The target was a PKD domain-containing protein from Methanosarcina.

Target sequence: MTVKNAAGSNTVTKTEYIKIITKPVANFTSSVTSGKAPLNVKFTDTSTGTASSWIWNFGDGSKSFVENPTHKYSKAGTYTVNLTVKNASGSNTVTKTDYIKVVTKTVA

Starting nanobody, numbered sequentially along its chain: QVQLVESGGGLVQPGGSLRLSCVASGFTFSSNPGIDVGWFRQAPGKEREGLSLIESKRGTVTSYSDSVKGRFTISRDNAKNTVYLQMNSLKPEDTAVYYCVALEDLPGDFEFYWGQGTQVTVSS

Folding the sequences together gives this model.
């Protein structure tokens, strides 16, 4: 496929140094997804596509810009976690709805 | 118009300490829960590295980067609208430009507002 951006012909050899940098593909894992309060969770970035920055929202109003953070959930609740990753081409967000469930001592 | 002004950089011997300051203007920590402030650094030839973040709403400190954990401490003085980075037990690999950053949440995205940076050089 010939991409046209400069010279006029039916077929143009692209001489522009186009490095098509796609947005990263956000993803993550965690050490646990449930437990009793207070719950420490280690999050691990598994994003692809060469991200240069990270923002975590842990669903309890806390965030982090460390690539692989440990976060403490102090209150029982169900928390939606997202990770937004960014590179020169843009950003991508993965959201895991109700991903972390923190319970008090006796709740199922 | 978020503005961040860093100070406190300089030359220091290995094992020494420095405290960086970041004075914020254009917002206040206590009345702007959507803007958090933290520190990045960039060493020569390296990618920018996020160090730690103080959440505006609760004033709580997030996890530190492993490279500085136990040696660096971030803190905030709401009355002075200032964030600090106390750097102890400095090593040559801590040589970098240190940036104060403000983080604004956006739907499905985020934006950093960067200070000018302050140079820290650790050498004998």
């Amino acid at each position: 496929m010939t991409v046209k951006n400069a010279a006029g012909s039916n077929t143009v050899t692209k001489t522009e140094y186009i490095k098509i940098i796609t947005k990263p593909v956000a993803n993550f894992t965690s050490s646990v997804t449930s437990g009793k309060a207070p719950l420490n969770v280690k999050f691990t970035d598994t994003s692809t596509g060469t991200a240069s920055s990270w923002i975590w929202n842990f669903g309890d109003g806390s965030k982090s810009f460390v690539e692989n953070p440990t976060h403490k959930y102090s209150k029982a609740g169900t928390y939606t976690v997202n990770l937004t990753v960014k590179n020169a081409s843009g950003s991508n967000t993965v959201t895991k709805t109700d991903y972390i469930k923190v319970v008090t001592k006796t709740v199922a | 118009q978020v503005q961040l002004v860093e100070s406190g950089g300089g030359l220091v011997q290995p094992g020494g300490s420095l405290r960086l300051s970041c004075v914020a203007s254009g917002f206040t920590f206590s009345s702007n829960p959507g803007i958090d402030v933290g520190w990045f650094r960039q060493a020569p030839g390296k990618e920018r590295e996020g160090l730690s973040l103080i959440e505006s709403k609760r004033g709580t400190v997030t996890s530190y980067s492993d490279s500085v954990k136990g040696r660096f401490t971030i803190s905030r003085d709401n009355a002075k609208n200032t964030v600090y980075l106390q750097m102890n037990s400095l090593k040559p690999e801590d040589t970098a430009v240190y940036y104060c950053v403000a983080l604004e949440d956006l739907p499905g995205d985020f934006e950093f507002y960067w200070g000018q940076g302050t140079q820290v050089t650790v050498s004998s």

All structures and outcomes described here were computed, and none was confirmed by experiment.

The first candidate changed the binder's glutamate 55 to leucine in CDR2, and leucine 103 to phenylalanine and aspartate 105 to proline in CDR3. The calculation was indifferent, so the starting nanobody remained the working design. Leu55 lay against target Lys63, whose backbone Glu55 had hydrogen bonded, and Phe103 kept the contact with target Ile55. Pro105 gave up a salt bridge to the same lysine, while the backbone of binder Gly108 gained a hydrogen bond to target Ser91. Gains and losses may have cancelled.

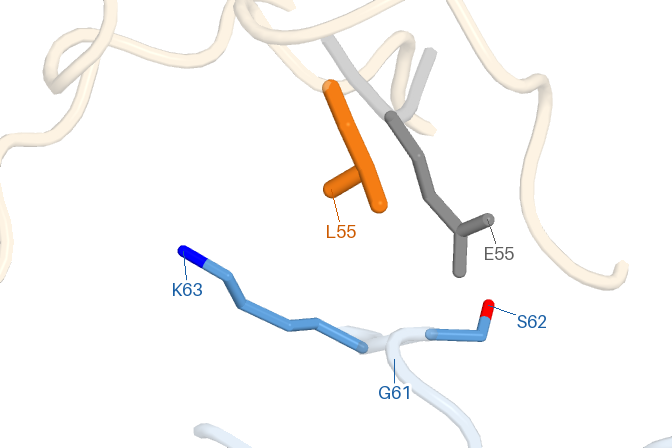
Glutamate 55 to leucine beside target Gly61, Ser62 and Lys63, with the old side chain gray, the new one orange and target residues blue. Here and below, any dashes link polar atoms that lie close in one sampled model; only those that persist from model to model count as bonds in the text.

Glycine 38 to lysine in CDR1 was combined with leucine 103 to proline and phenylalanine 110 to valine in CDR3. This candidate was disfavored, and it could not be placed reliably on the target. Phe110 had covered target Ser53, Ile55, Thr84 and Lys86, a surface probably too broad for valine. A long, charged lysine near target Phe65, or a proline constraining CDR3, could also have been responsible.

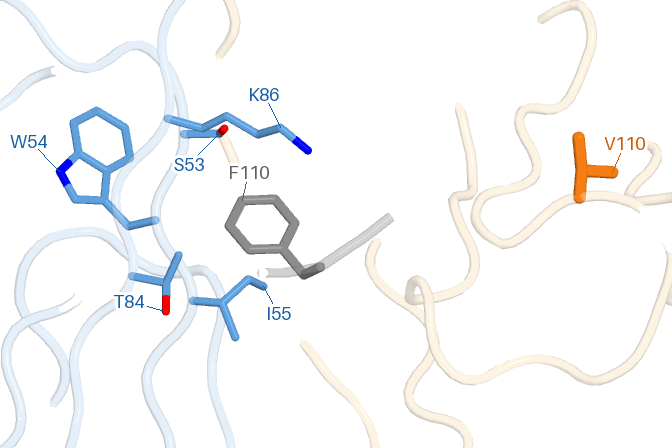
Phenylalanine 110 to valine, overlaid on the earlier pose, with target Ser53, Ile55, Thr84 and Lys86.

Aspartate 36 to glutamine in CDR1, paired with glutamate 55 to lysine, was disfavored by the calculation. No dependable pose emerged. Both original acids had engaged target Lys63, Asp36 through a salt bridge and Glu55 through the lysine's backbone. Removing them and adding a positive charge plausibly turned attraction into repulsion.

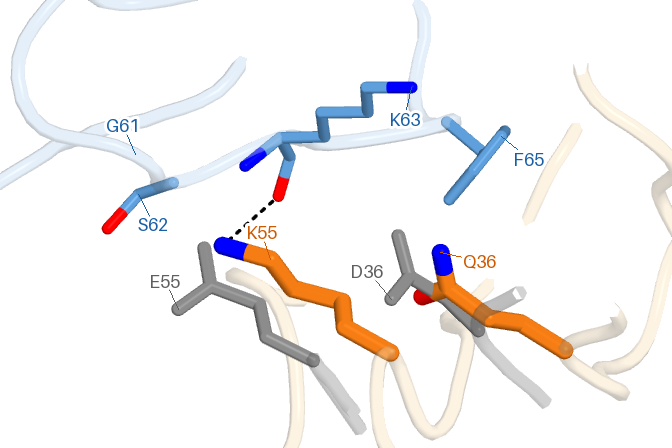
Glutamate 55 to lysine and aspartate 36 to glutamine, with target Ser62, Lys63 and Phe65.

Another candidate took aspartate 36 to arginine, glutamate 55 to arginine and, also in CDR2, threonine 62 to proline. The calculation disfavored it and left its position on the target uncertain. Positive side chains again replaced the acids around target Lys63, suggesting the same charge conflict. Proline may also have distorted the backbone where binder Thr62 had rested on target Ser64.

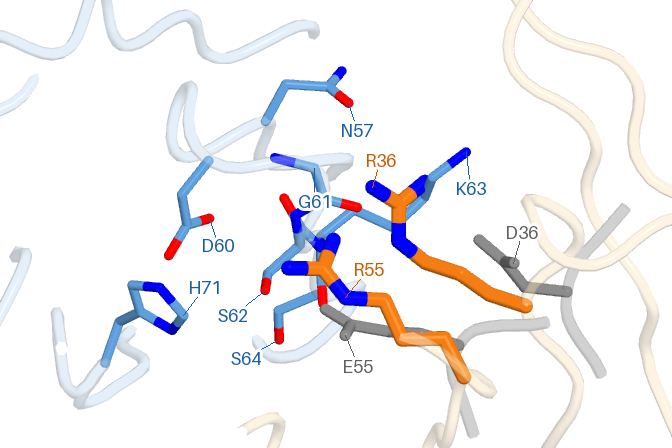
Glutamate 55 and aspartate 36 to arginine, overlaid on the earlier pose, with target Asn57, Ser62, Lys63 and Ser64.

Arginine 58 to glutamate in CDR2 came with aspartate 109 to tyrosine and phenylalanine 110 to arginine in CDR3. The set was disfavored and yielded no trustworthy complex. Arg58 had only grazed the target, so the CDR3 substitutions were the likelier cause. Asp109 had formed a salt bridge to target Lys86 and a hydrogen bond to target Ser91, and Arg110 put a positive charge where an aromatic ring had lain against that lysine.

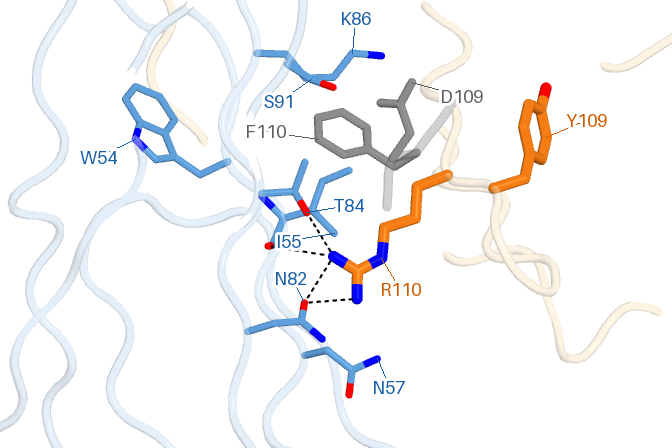
Phenylalanine 110 to arginine and aspartate 109 to tyrosine, with target Ile55, Thr84, Lys86 and Ser91.

On its own, aspartate 36 to glutamate made no appreciable difference and was not kept. The longer acid lost the salt bridge and only brushed target Lys63, while binder Thr62 gained contact with target Ser62 and a hydrogen bond to the lysine's backbone. The bridge therefore seemed dispensable, at least with the negative charge retained and other contacts compensating.

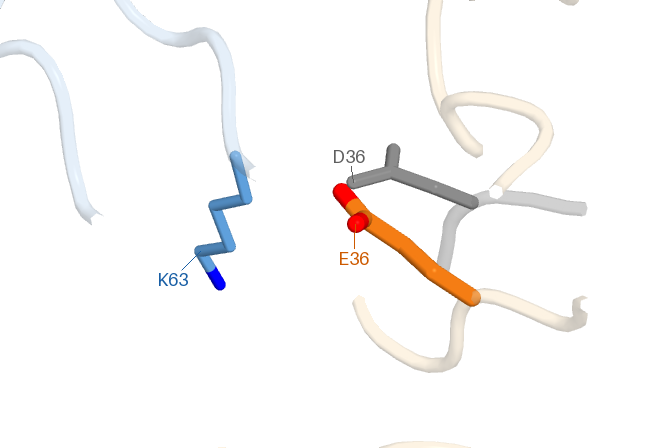
Aspartate 36 to glutamate beside target Lys63.

Within CDR3, valine 101 to methionine, aspartate 105 to histidine and phenylalanine 112 to isoleucine were tried together. The calculation disfavored them, and the binder's placement was unresolved. Val101 and Phe112 had both met target Phe65, with Phe112 also reaching target Ile55. Their replacements were still hydrophobic, so shape may have mattered, although the loss of Asp105's charge could not be separated out.

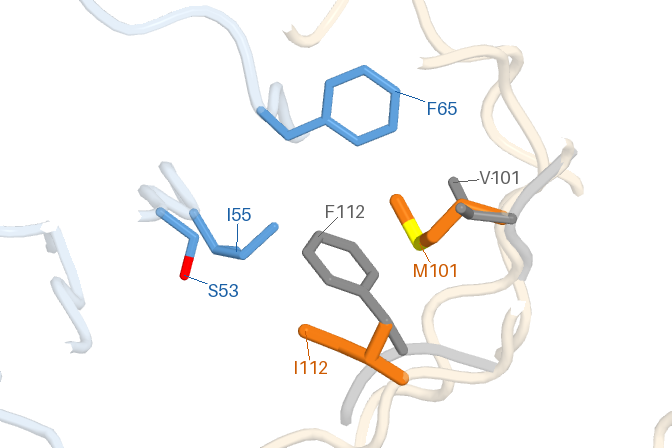
Phenylalanine 112 to isoleucine and valine 101 to methionine, overlaid on the earlier pose, with target Ser53, Ile55 and Phe65.

Glutamate 55 to serine with aspartate 105 to serine was neither favored nor disfavored, and the working design stood. Ser55 had no consistent partner, and Ser105 replaced the salt bridge to target Lys63 with a hydrogen bond. That lysine apparently did not need all the surrounding acids, perhaps because binder Asp36 remained.

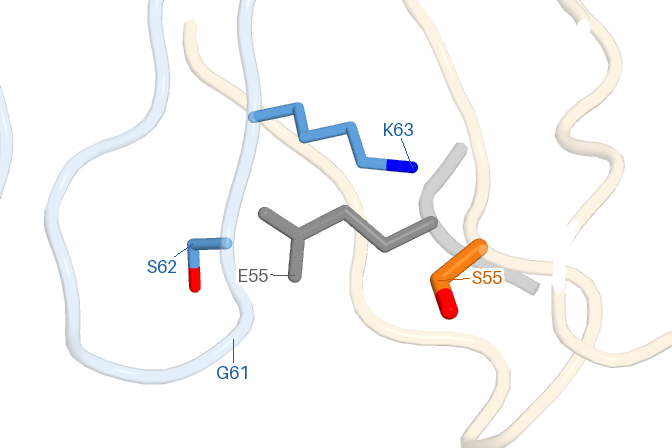
Glutamate 55 to serine, with target Gly61, Ser62 and Lys63.

The next candidate carried aspartate 36 to isoleucine, threonine 62 to tyrosine and aspartate 109 to serine. It was disfavored, with no pose firm enough to interpret. It removed acidic partners of target Lys63 and Lys86 at once and introduced a bulky ring near target Ser64. Either lost charge pairing or crowding could have accounted for the result.

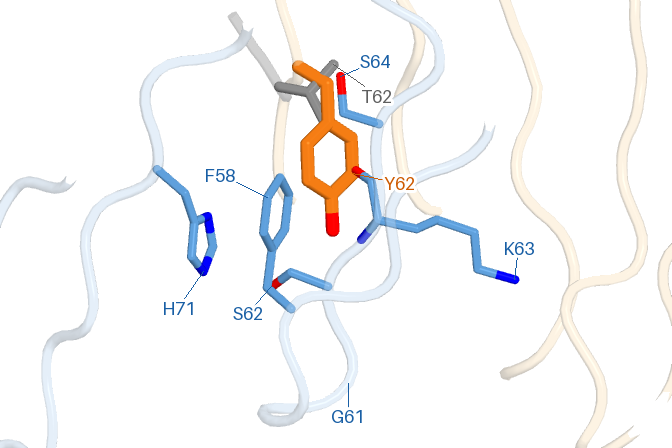
Threonine 62 to tyrosine, overlaid on the earlier pose, with target Ser62, Lys63, Ser64 and His71.

Changing glycine 108 to isoleucine and aspartate 109 to methionine in CDR3 left the calculation unmoved, and neither substitution was retained. The new residues made no lasting target contact, so Asp109's links to target Lys86 and Ser91 disappeared. Elsewhere, binder Thr62 engaged target Ser62 and Lys63, and binder Ser63 moved its hydrogen bond from target Thr70 to Ser64. These adjustments may have covered the loss, and Asp109 did not appear essential.

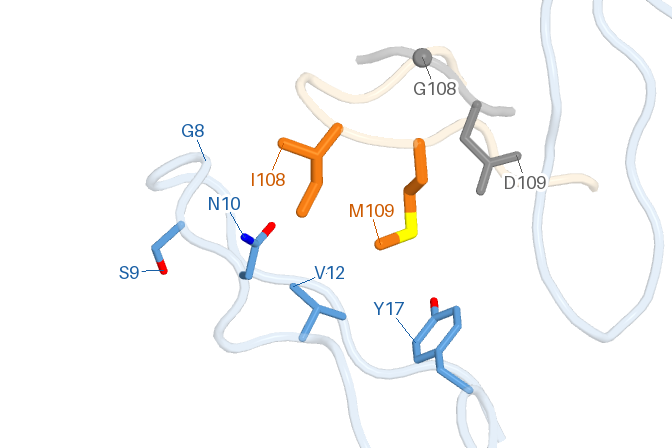
Aspartate 109 to methionine and glycine 108 to isoleucine, with the old binder overlaid on the new pose and target Gly8, Ser9, Asn10, Val12 and Tyr17.

Glutamate 55 to leucine was then paired with aspartate 105 to glutamate. The calculation favored this candidate, which became the working design. Leu55 rested on target Lys63, while Glu105 kept the salt bridge to that lysine, lay against it and added a hydrogen bond to target Asn57. Binder Gly108 also bonded to target Ser91, and Phe110 reached target Trp54. Lysine has a hydrocarbon stem and a charged tip, so a leucine and a longer acid plausibly suited both parts. Neither substitution was tested alone.

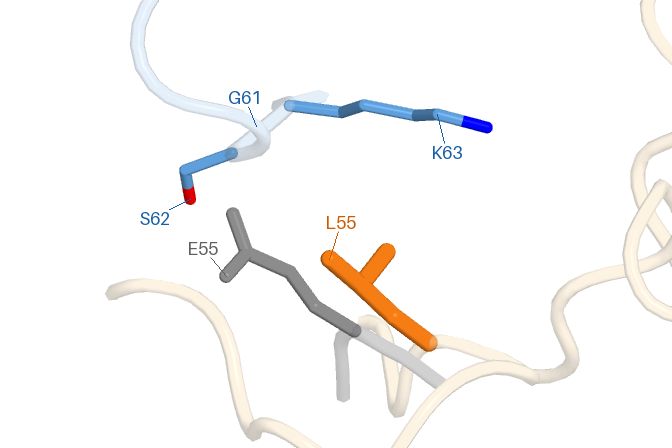
Glutamate 55 to leucine, with target Gly61, Ser62 and Lys63.

Asparagine 32 to aspartate in CDR1 came out level with the working design and was dropped. Neither residue held a contact with the target, so the added charge presumably had nothing to pair with.

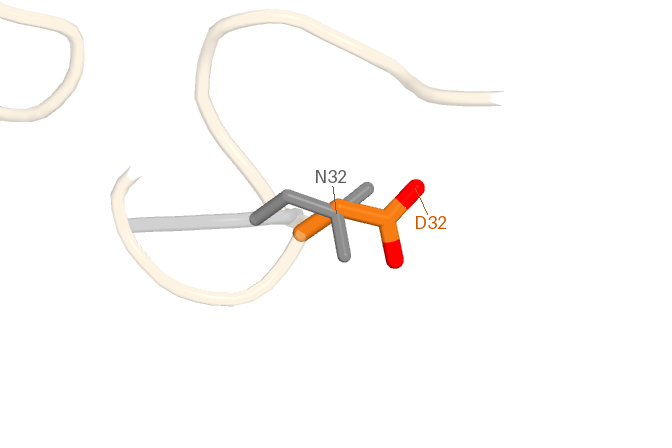
Asparagine 32 to aspartate, with no target residue close enough to draw.

Leucine 53 to glycine in CDR2 joined phenylalanine 110 to valine and glutamate 111 to asparagine in CDR3. The combination was disfavored, and the pose shifted. Gly53 scarcely reached target Phe65, Val110 retained only target Ile55 and Thr84 from the ring's wide footprint, and Asn111 lost the salt bridge to target Lys86. Binder Glu105 also let go of target Asn57. New contacts, including binder Leu103 on target Phe65, apparently did not make up for the smaller side chains.

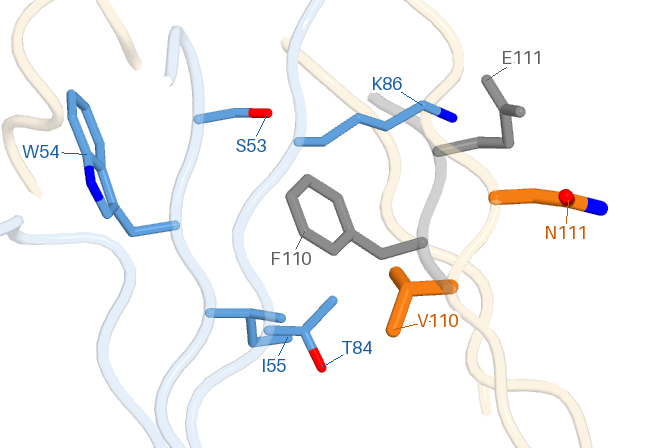
Phenylalanine 110 to valine and glutamate 111 to asparagine, with target Trp54, Ile55, Thr84 and Lys86.

A candidate with aspartate 36 to glycine, glutamate 105 back to aspartate and aspartate 109 to asparagine was strongly disfavored. The calculation found no convincing arrangement for it. Target Lys63 and Lys86 were each deprived of an acid, and the side chain that had reached target Asn57 was shortened. Each position had tolerated some change before, which suggested a cumulative loss or a particular need for negative charge at binder position 36.

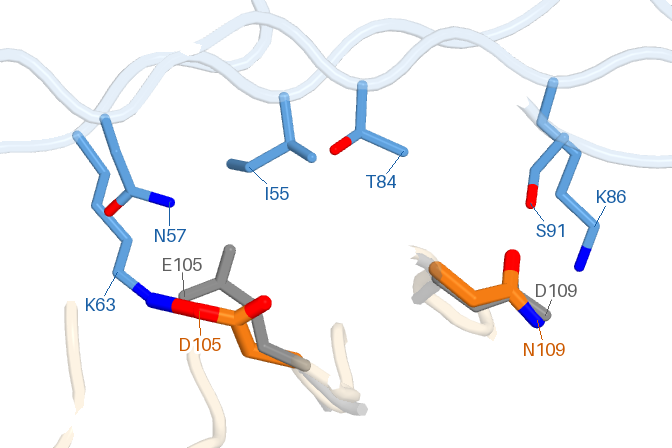
Aspartate 109 to asparagine and glutamate 105 to aspartate, with target Asn57, Lys63, Lys86 and Ser91.

Leucine 53 to valine, made alone, was disfavored by the calculation. Both side chains sat against target Phe65, so the contacts did not explain the difference. The shorter valine may simply have fitted the ring less closely.

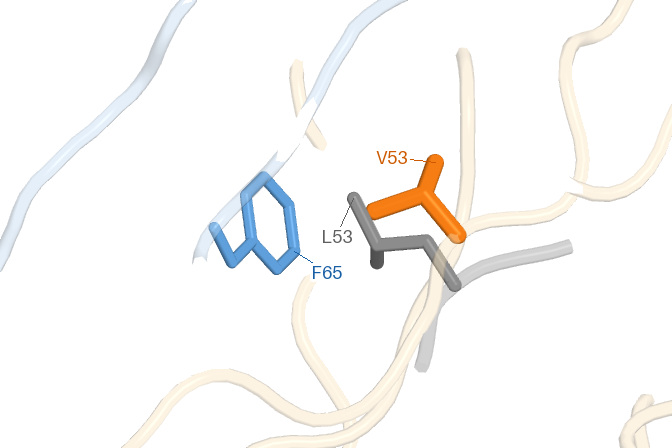
Leucine 53 to valine beside target Phe65.

Phenylalanine 29 to isoleucine in CDR1 was favored and entered the working design. Neither residue touched the target consistently, and the only gain was a contact between binder Leu53 and target Lys63. An indirect effect on how the loops settled was possible, but the cause remained unclear.

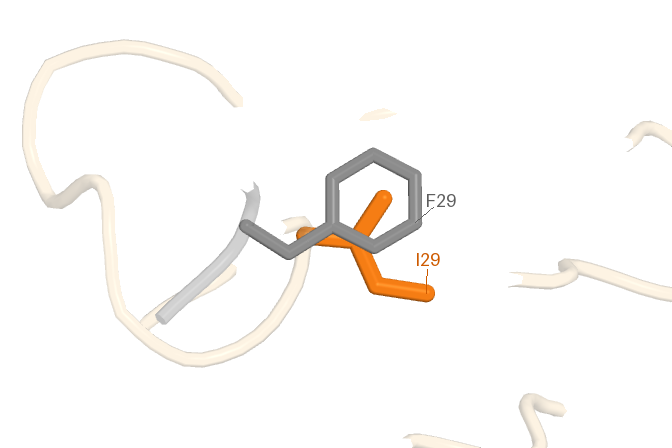
Phenylalanine 29 to isoleucine, with no target residue within drawing range.

Next came leucine 53 to aspartate, which the calculation disfavored by a wide margin. Leucine had lain against target Lys63 and Phe65, whereas aspartate turned to target Ser64 and hydrogen bonded to it. Binder Leu55 and Thr62 lost their hold on target Lys63, although binder Ile54 picked up target Phe65. Despite the nearby lysine, this position seemed to need a sizeable nonpolar side chain, in keeping with the valine and glycine results.

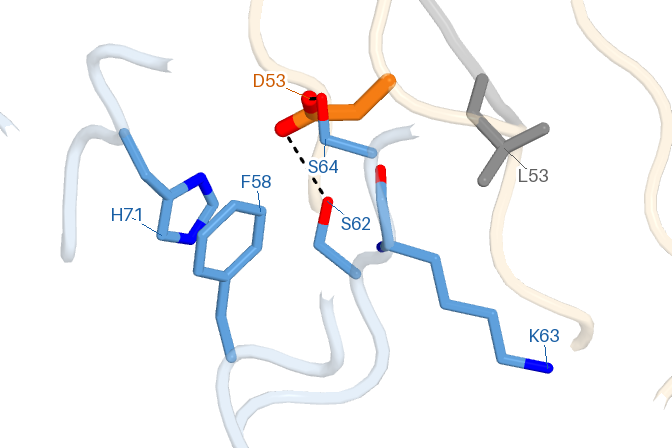
Leucine 53 to aspartate, with the old binder overlaid on the new pose and target Ser62, Lys63, Ser64 and His71.

Arginine 58 to glycine and threonine 60 to isoleucine in CDR2 were combined with leucine 103 to alanine in CDR3. The calculation strongly favored this candidate, and it became the working design. Positions 58 and 60 had no stable target contact before or after, while Ala103 met target Phe65 in place of Ile55. In the binder's framework, Phe40 gained target Ser53 and Trp54, and Arg48 gained target Ser52. Binder Thr62 left target Lys63, and hydrogen bonds from binder Ser63 to target Thr70 and from Gly108 to target Ser91 were lost. The smaller residue at 103 may have let the framework settle closer, but the CDR2 substitutions could equally have contributed.

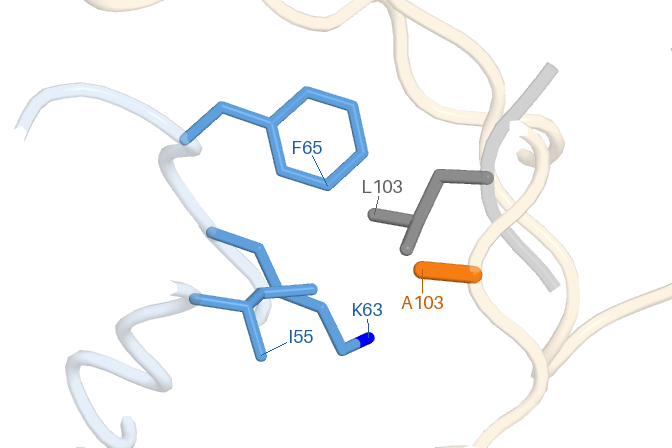
Leucine 103 to alanine, with target Ile55, Lys63 and Phe65.

That candidate was the best overall, strongly favored over the starting nanobody and with a confidently predicted interface. It carried phenylalanine 29 to isoleucine, glutamate 55 to leucine, arginine 58 to glycine, threonine 60 to isoleucine, leucine 103 to alanine and aspartate 105 to glutamate.

Final sequence: QVQLVESGGGLVQPGGSLRLSCVASGFTISSNPGIDVGWFRQAPGKEREGLSLILSKGGIVTSYSDSVKGRFTISRDNAKNTVYLQMNSLKPEDTAVYYCVAAEELPGDFEFYWGQGTQVTVSS

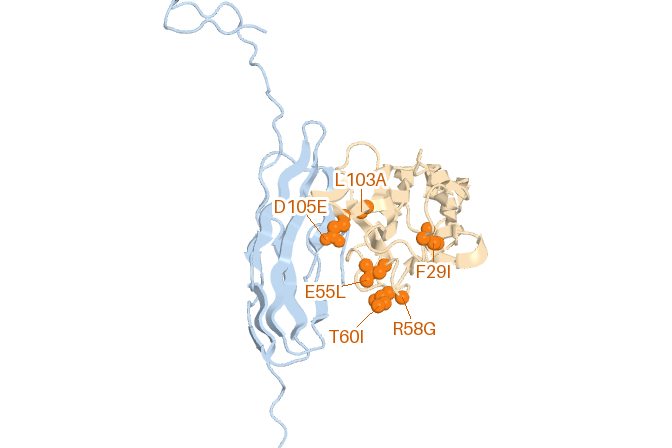
The whole final complex, with the target pale blue, the binder pale orange and side chains that differ from the start as orange spheres.

The predictions favored a binder that covered target Phe65 and Ile55 with well-fitted nonpolar side chains. In the final model, binder Phe40, Leu53, Val101, Ala103 and Phe112 surrounded the former, and Phe110 and Phe112 covered the latter. The evidence was clearest for leucine at 53, where valine and aspartate were each disfavored alone. Every candidate that replaced Phe110 or Phe112 was also disfavored, though always with other substitutions present. Alanine at 103 was favored only as a set with Gly58 and Ile60, while isoleucine at 29 helped from outside the interface.

Around that patch, the predictions favored acidic partners for the target's lysines. Target Lys63 was best served by binder Asp36 and Glu105, with Leu53 and Leu55 against it, and target Lys86 paired with Asp109 and the backbone of Phe110. Individual salt bridges could be given up without a predicted cost. The changes to avoid, on these calculations, were shrinking or charging binder position 53 and, judging from combined substitutions, placing positive residues at 36, 55 or 110, losing the CDR3 phenylalanines, or taking acids away from both target lysines at once.